# Editing a minibinder against a bacterial short-chain dehydrogenase

The target was a bacterial short-chain dehydrogenase.

Target sequence: MRKTVVITGGNSGIGLAIAHELAQRGATVCLACRDQRKAAAARSEILQRTPGASVELYELDLASFDAIHRFVQTFSSRHDKLHALINNAGAVPTRQQFTAEGFELQFGGNYLGPFLLTHRLMPLLQAVADEGGVGQGDARIVNLSSIAHTIGRIDLDTAKGRKPYRVLPAYAQSKLGNLLFSNALARKLPAGVSSQAMHPGGVASPLYRDIPGWQYAVMKPFLIGPERAGQLAAELALDAARRGETGGYFSIQHPRIVSRAARDELLQDTLYAQSCVWAGVTPLGGSVRAQMAA

Starting binder sequence: MVTKEKYYDFYENLDPSEDDELDYAEDYIDEILFGDIEFDEDGEVTYQELFSQASDKLEERLDNGEIDEDEFELIELAVYIFIVKLMEY

In silico complex, binder last:
């Protein structure tokens, strides 16, 4: 019996390394990606390295709420359970871009898209959580953040546009958002569903050696082998030793550093509540009390 | 959090002119990050606050015409790289 795992952005880099590790652990690996040609190539590579792997391809654009809904509909038509969701996809555009809904693309695509996706997949995660009795199962959410979250701040006025657009502050905000979300989830999820965050470290790959300019400089301090990041993410998603652990932040490099902002539960709940309004989702438990206290 | 003592110890052991990742901005690193960093009442500063103070100084230079937008982005990146190296120290 295979566990089913969705990974966003699984066609290259860290995401592909994670997909390889999931396949080697015998999971059904669901690659949810924008570029279907790259996804097909990734599937071929996975099958070549791990014969007999189960790999499914899905179209997903985290910069479009309609695309997220279509993905969830398609996935739900084929699967009634989801054992793990790995929120890995992200973008760092050099100029300001926007999601279909008008959000600045790093915040909207790297943070708000995964926020909506996670809520829309909750019924399938819940189905796993309730295997063998209410809350007795083991469904998992793994959120990729970045050491850049440490210089981030949440400024809700920038969600629908920054003036000026600074690539690094926008990136840092989105990655702090990912960690705040993971921590809020850890407090709000029903029994049997857990949320963990990780910093994947830098990923050395042929694509990063060819990245010009400031994008390479941002990635350079983090460039280490993708295999360790893949192993850590797959461990968090699937390994029995991690059952029941929630609200953690993991790194394969030097001491874990979690900013004060990321640990601030009022900030977690403030961002969470506003994100529910933006995404049109019903909050998971507990969040109403935090809103009323503000 | 970084204490004032650890910050300046790190700075004494970092030579931006000989660091391949920082040498292109060595003069700005010295101007922006050496001295004049405000620490809290416990002698500490967060990485976010350190980045914010440096960014404010860069904005002043941009507003004064001392640097342009391309230079701003490159120096801001050097500030971030400096902070990452400090985190590893």
């Amino acid at each position: 019996m295979r566990k089913t795992v969705v990974i966003t952005g699984g066609n290259s880099g860290i995401g592909l390394a994670i997909a390889h590790e999931l396949a080697q652990r015998g999971a059904t690996v669901c690659l949810a990606c924008r570029d279907q040609r790259k996804a097909a190539a990734a599937r071929s590579e996975i099958l070549q390295r791990t014969p007999g792997a189960s790999v499914e391809l899905y179209e997903l654009d985290l910069a479009s709420f309609d695309a997220i809904h279509r993905f969830v509909q398609t996935f739900s038509s084929r699967h009634d359970k989801l054992h793990a969701l790995i929120n890995n996809a992200g973008a760092v555009p050099t100029r300001q871009q926007f999601t279909a809904e008008g959000f600045e693309l790093q915040f909207g695509g790297n943070y708000l898209g995964p926020f909506l996706l996670t809520h829309r997949l909750m019924p399938l995660l819940q189905a796993v959580a309730d295997e063998g009795g209410v809350g007795q199962g083991d469904a998992r959410i793994v959120n990729l953040s970045s050491i850049a979250h440490t210089i981030g701040r949440i400024d809700l006025d920038t969600a629908k546009g920054r003036k000026p657009y600074r690539v690094l502050p926008a990136y840092a905000q989105s990655k702090l958002g990912n960690l705040l979300f993971s921590n809020a989830l850890a407090r709000k999820l029903p029994a049997g569903v857990s949320s963990q965050a990780m910093h994947p470290g830098g990923v050395a790959s042929p694509l990063y050696r060819d990245i010009p300019g400031w994008q390479y400089a941002v990635m350079k301090p983090f460039l280490i082998g993708p295999e360790r990041a893949g192993q850590l993410a797959a461990e968090l998603a699937l390994d029995a030793a991690r059952r029941g652990e929630t609200g953690g932040y993991f790194s394969i490099q030097h001491p874990r550093i979690v900013s004060r902002a990321a640990r601030d539960e009022l900030l977690q709940d403030t961002l969470y509540a506003q994100s529910c309004v933006w995404a049109g989702v019903t909050p998971l438990g507990g969040s109403v009390r935090a809103q009323m206290a503000a | 959090m970084v204490t004032k003592e650890k910050y300046y110890d790190f700075y004494e052991n970092l030579d931006p002119s000989e660091d391949d990742e920082l040498d292109y901005a060595e003069d700005y690193i010295d101007e922006i990050l050496f001295g004049d960093i405000e620490f809290d009442e416990d002698g500490e500063v967060t990485y976010q606050e350190l980045f914010s103070q440096a960014s404010d100084k860069l904005e002043e230079r941009l507003d004064n015409g001392e640097i342009d937008e391309d230079e701003f982005e490159l120096i801001e990146l050097a500030v971030y790289i400096f902070i990452v190296k400090l985190m590893e120290y």

All structures and binding outcomes here are computational predictions, and none has been measured.

## The contacts around target Ile151 and Arg166

Round 1 changed binder Ile83 to Phe, and computed binding went down. Ile83, in helix 4, had rested against target Ile151, whereas the variant could not be placed reliably on the target. Both side chains are hydrophobic, so the trouble may have been the ring's size or shape. The starting sequence remained the working design.

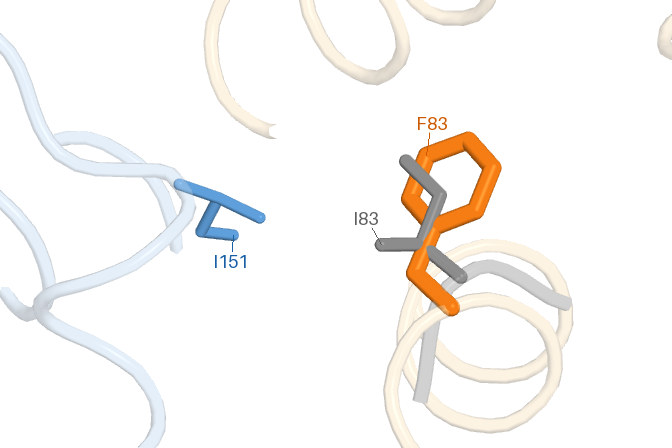
Binder Ile83 to Phe beside target Ile151, with the old side chain in gray, the new one in orange and the target in blue. These views use one predicted model apiece and draw its polar contacts as dashes; the text goes by what most predictions agree on, which may be fewer bonds.

Round 2 combined Phe51 to Val with Phe72 to Gln, and the variant underperformed badly in silico. Phe51, in helix 3, had covered target Ile151, Leu168 and Pro169, while Phe72, in helix 4, had lain against target Arg166. No dependable binding arrangement emerged without the rings. Lost packing is a likely cause, though neither edit can be singled out.

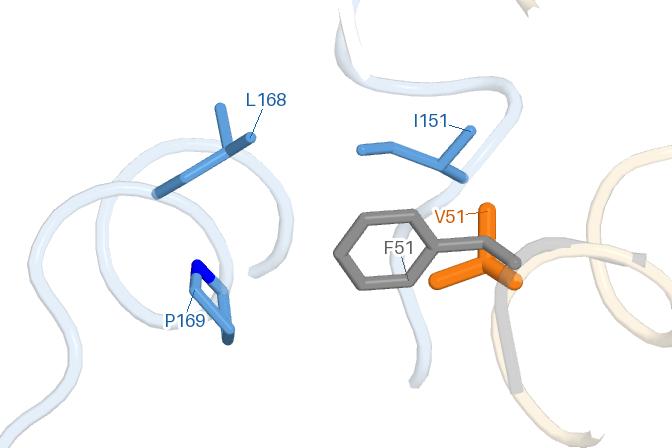
Phe51 to Val, laid onto the earlier pose, with target Ile151, Leu168 and Pro169.

In round 3, the edits were Glu59 to Thr, Glu69 to Asp and Met87 to Ser. The predicted effect was strongly negative. Both glutamates had formed salt bridges with target Arg166, and Met87, near the end of helix 4, had touched target Ile147, Thr150 and Ile257. The edits removed a charge and shortened every side chain involved, but the resulting complex was too uncertain to show which loss mattered.

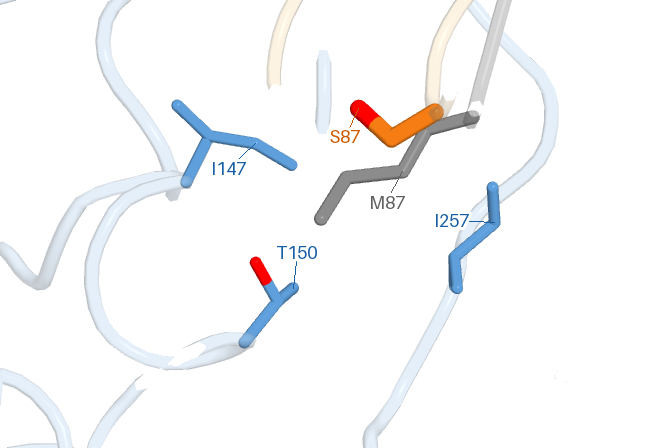
Met87 to Ser with target Ile147, Thr150 and Ile257.

Round 4 tried Tyr47 to Ala, Gln48 to Ile and Glu69 to Asp, and computed binding stayed about level. In helix 3, Ala47 touched target Thr150 where tyrosine had touched Ile257. Ile48 still met target Ile151 but lacked the earlier backbone hydrogen bond to Thr150, and binder Met1 lost its contact with target Arg260. Asp69 preserved the salt bridge to target Arg166, suggesting that a shorter acid can serve there. The edits were not kept.

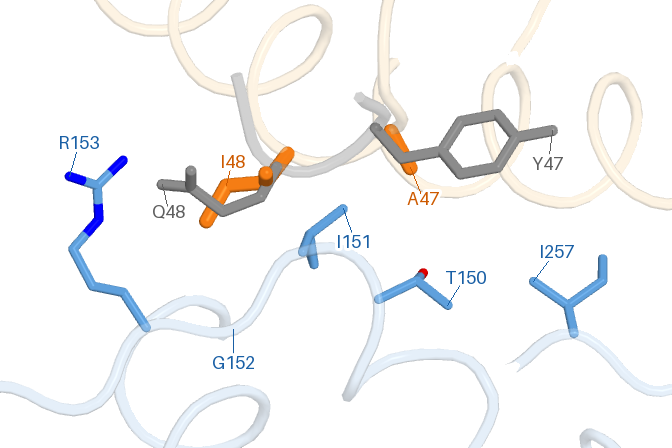
Tyr47 to Ala and Gln48 to Ile with target Thr150, Ile151, Gly152, Arg153 and Ile257.

With Phe72 to Leu and Met87 to Ser in round 5, the modelled interaction got much weaker. Leucine lacks the flat face that Phe72 had offered target Arg166, and serine has little of the bulk that Met87 had set against target Ile147, Thr150 and Ile257. Either change could explain why the binder found no convincing position.

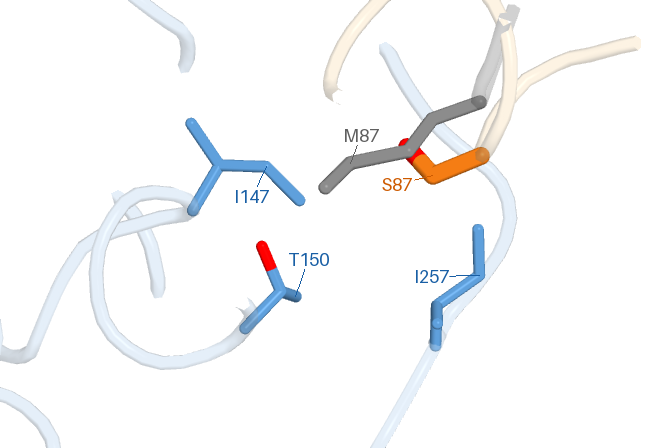
Met87 to Ser beside target Ile147, Thr150 and Ile257.

## The glutamates facing target Arg166 and Pro169

Round 6 changed only Glu59 to Leu, and computed binding fell sharply. Leucine cannot replace the salt bridge from this helix 3 position to target Arg166, and the binder's placement became uncertain. The charge pair therefore looked like an important anchor.

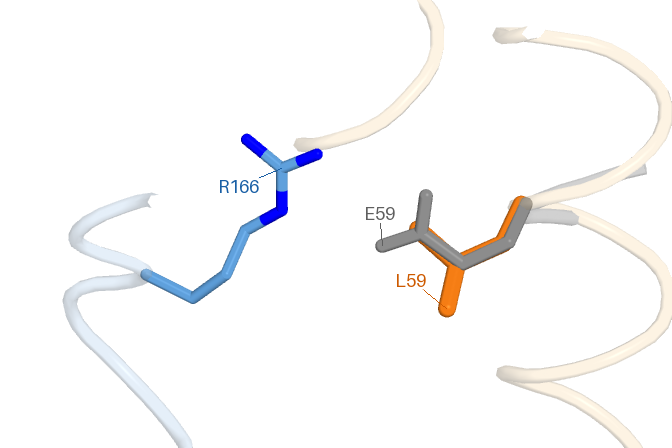
Glu59 to Leu, overlaid on the earlier pose, with target Arg166.

Glu76 to Arg, in round 7, had a strongly negative predicted effect. Glu76, midway along helix 4, had sat against target Pro169. A longer, positive side chain might crowd that spot or repel nearby target Arg166, although there was no trustworthy complex to check this against.

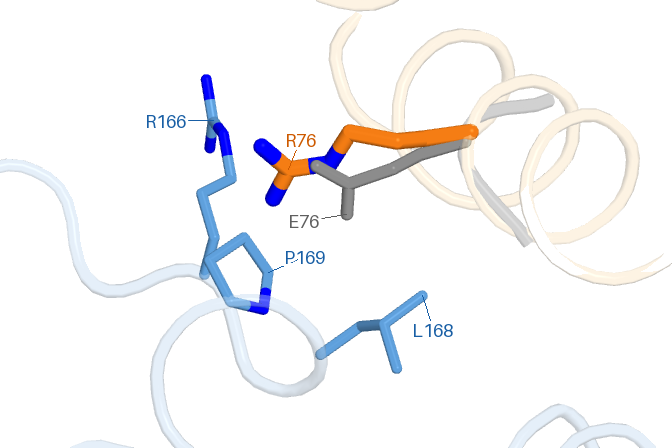
Glu76 to Arg, laid onto the earlier pose, with target Arg166, Leu168 and Pro169.

Round 8 paired Leu62 to Ile with Glu69 to Val, and the variant underperformed by a wide margin in silico, with no clear binding mode. Leu62, in helix 3, had only grazed target Arg166, whereas Glu69, in helix 4, had paired with its charge. Losing the acid is the likelier explanation, but it was not tested alone.

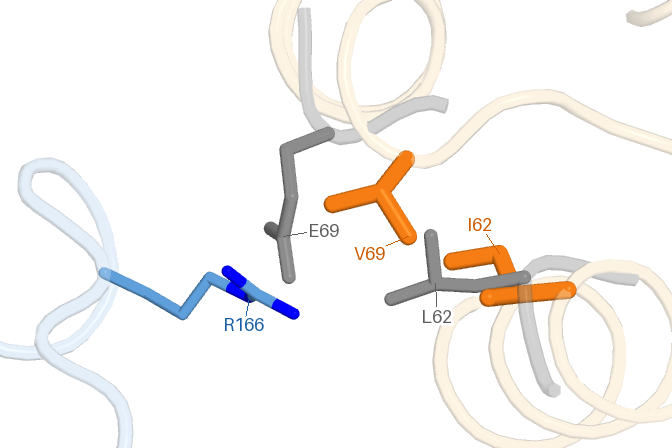
Leu62 to Ile and Glu69 to Val, overlaid on the earlier pose, with target Arg166.

Round 9 changed Glu76 to Gln, and the modelled interaction weakened greatly. Glutamine is close in size to the glutamate that had touched target Pro169, yet the binder no longer docked convincingly. Together with round 7, this pointed to a need for negative charge, which the proline contact alone does not explain.

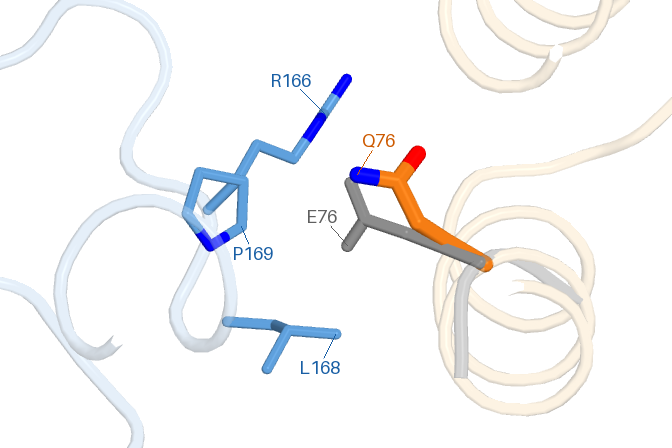
Glu76 to Gln, laid onto the earlier pose, with target Arg166, Leu168 and Pro169.

## The end of binder helix 4

Round 10 changed Met87 to Gln, and the variant outperformed the working design in silico. Gln87 stayed against target Thr150 and Ile257, gave up the contact with Ile147 and added a hydrogen bond to Thr150. Glutamine has roughly methionine's reach with a polar tip, which plausibly suits a site mixing threonine with hydrophobic residues. This variant became the working design.

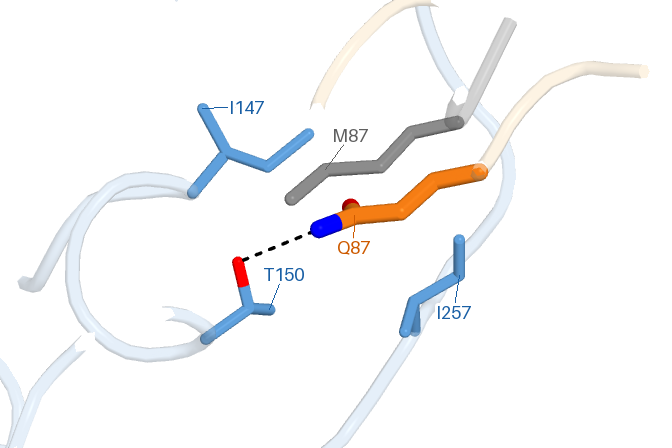
Met87 to Gln with target Ile147, Thr150 and Ile257.

Round 11 brought Asp20 to Ile, Glu69 to Asn and Glu88 to Leu, and computed binding dropped steeply. Asp20, in helix 2, had made no consistent target contact, Glu69 had bridged to target Arg166, and Glu88 had touched target His254. Each edit removed a negative charge. The lost salt bridge is a reasonable suspect, but the poorly defined complex could not confirm it.

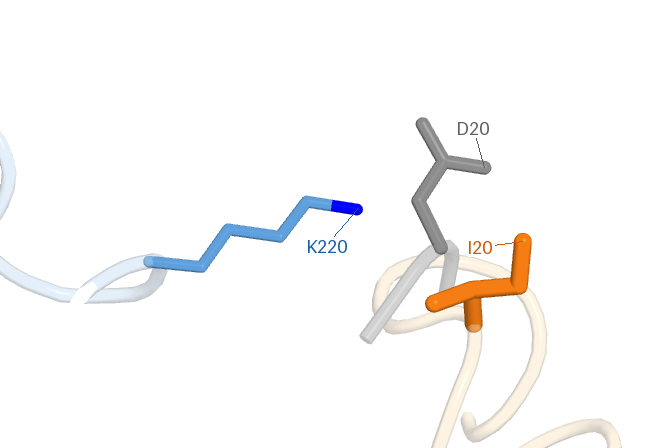
Asp20 to Ile, overlaid on the earlier pose, with target Lys220.

## The rings over target Ile151 and Leu168

For Phe51 to Asn in round 12, the predicted effect was strongly negative. A small polar amide is a poor match for target Ile151, Leu168 and Pro169, which the ring had covered, and the variant had no reliable placement. Like valine in round 2, asparagine probably left too much of this patch uncovered.

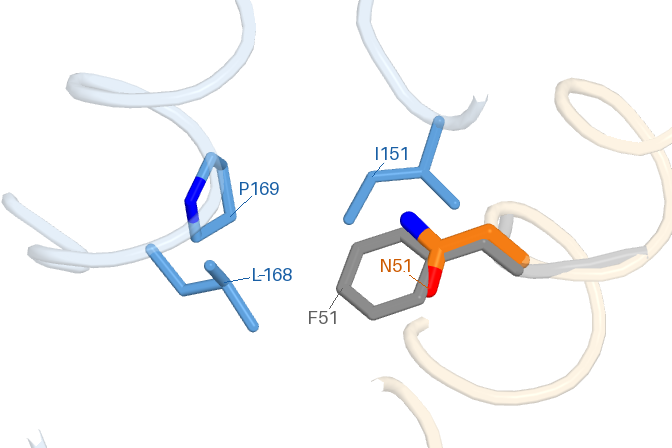
Phe51 to Asn, laid onto the earlier pose, with target Ile151, Leu168 and Pro169.

Round 13 changed Tyr80 to Lys, and the modelled interaction became far weaker. From helix 4, Tyr80 had nestled against target Ala148, Ile151 and Leu168 and hydrogen-bonded to the backbone of Ala148. Lysine would bring a charge to this nonpolar surface without the ring's packing, which may be why no credible complex formed.

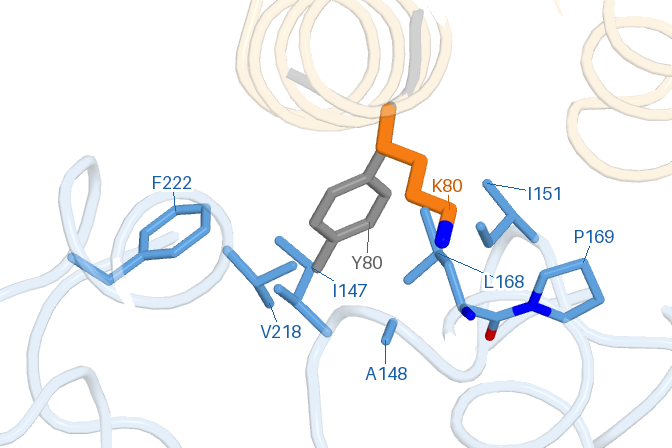
Tyr80 to Lys, overlaid on the earlier pose, with target residues including Ala148, Ile151 and Leu168.

## Along binder helix 4

Round 14 combined Ile32 to Leu with Leu77 to Met, and computed binding went up. Position 32, in helix 2, had no regular target contact before or after. Leu77 had leaned on target Trp214, while Met77 met target Leu207. Flexible methionine may have fitted this hydrophobic region better, though an indirect contribution from Leu32 cannot be excluded. Both edits joined the working design.

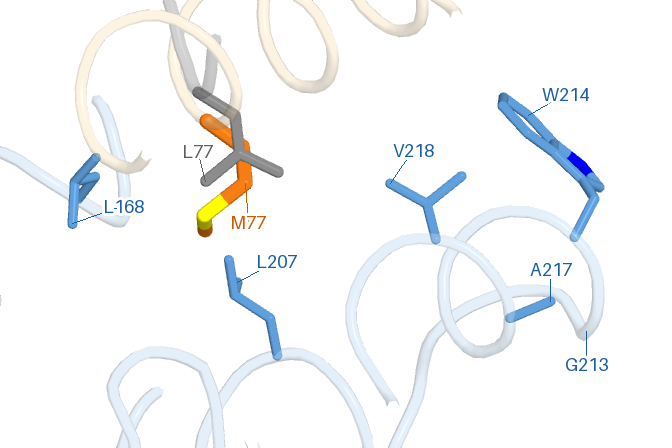
Leu77 to Met with target residues including Leu207, Trp214 and Val218.

In round 15, Glu69 to Tyr came with Met77 to Leu, and the variant underperformed severely in silico. The edits replaced the residues that had engaged target Arg166 and Leu207, leaving the binder's position unresolved. Earlier designs had docked with Leu77, so the missing acid seems the likelier main cause.

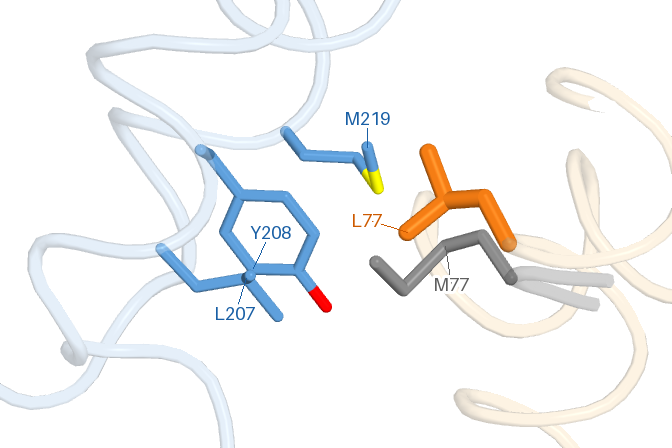
Met77 to Leu with target Leu207, Tyr208 and Met219.

Round 16 changed Gln87 to Lys, with a large negative predicted effect. Gln87 had hydrogen-bonded to target Thr150 and lain against Ile257, while the lysine variant gave no dependable complex. Length alone was apparently insufficient, and a positive charge may be costly here.

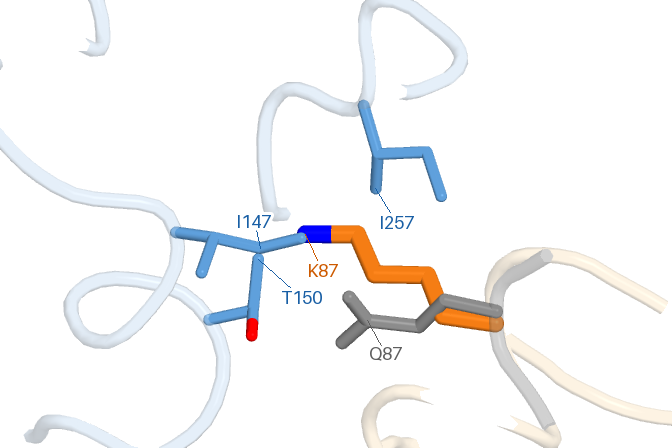
Gln87 to Lys, laid onto the earlier pose, with target Ile147, Thr150 and Ile257.

## Behind the binding face

Round 17 made the edits Asp9 to Glu, Ile29 to Leu and Ser55 to Thr, and the modelled interaction got stronger. These positions, in helices 1, 2 and 3, had no persistent target contact before or after. Elsewhere, binder Glu88 gained a contact with target Pro255, and binder Glu76 lost its contact with target Pro169. These shifts do not clearly explain the gain. All three edits were kept.

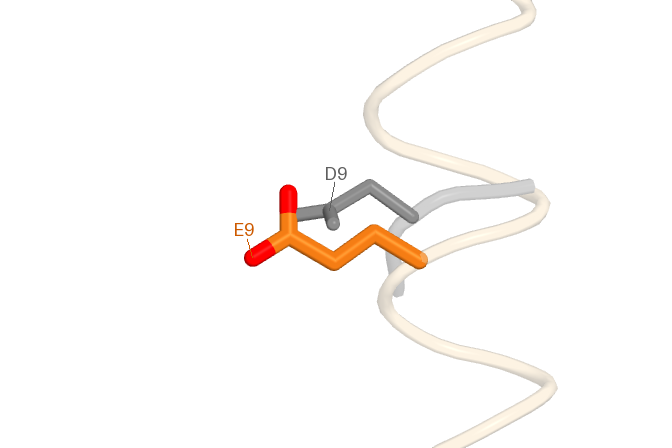
Asp9 to Glu, with no target residue close enough to be drawn.

## The whole interface

The best design came from round 17 and far outperformed the starting binder in silico. It carried Asp9 to Glu, Ile29 to Leu, Ile32 to Leu, Ser55 to Thr, Leu77 to Met and Met87 to Gln, and its interface was predicted with confidence.

Final binder sequence: MVTKEKYYEFYENLDPSEDDELDYAEDYLDELLFGDIEFDEDGEVTYQELFSQATDKLEERLDNGEIDEDEFELIEMAVYIFIVKLQEY

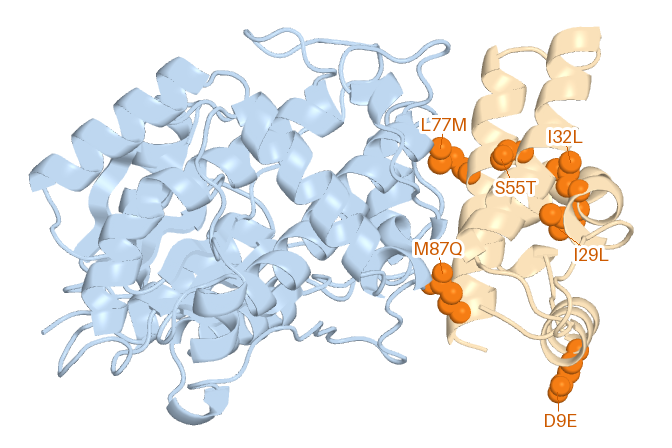
The final complex, with the target in pale blue, the binder in pale orange and side chains that differ from the start as orange spheres.

The predictions favored a hydrophobic center, with the binder's aromatic Phe51 and Tyr80 over target Ile151 and Leu168, and a compact Ile83 beside them. At target Arg166, they favored acids at binder positions 59 and 69 alongside the ring of Phe72, although positions 69 and 72 were only edited in combination with others. Binder Glu76, which ended up against target Leu168, also appeared to need its charge.

At binder position 87, the preferred side chain was glutamine, which is long, neutral and able to hydrogen-bond to target Thr150. Binder positions 47 and 48 seemed more permissive. Support for Met77 was less firm, since it arrived with Leu32 and was not among the final design's contacts.

The changes to avoid, according to the predictions, were removing the binder's rings at 51 or 80, neutralizing its acids near target Arg166, enlarging Ile83 to phenylalanine, and placing a positive charge at 76, 80 or 87.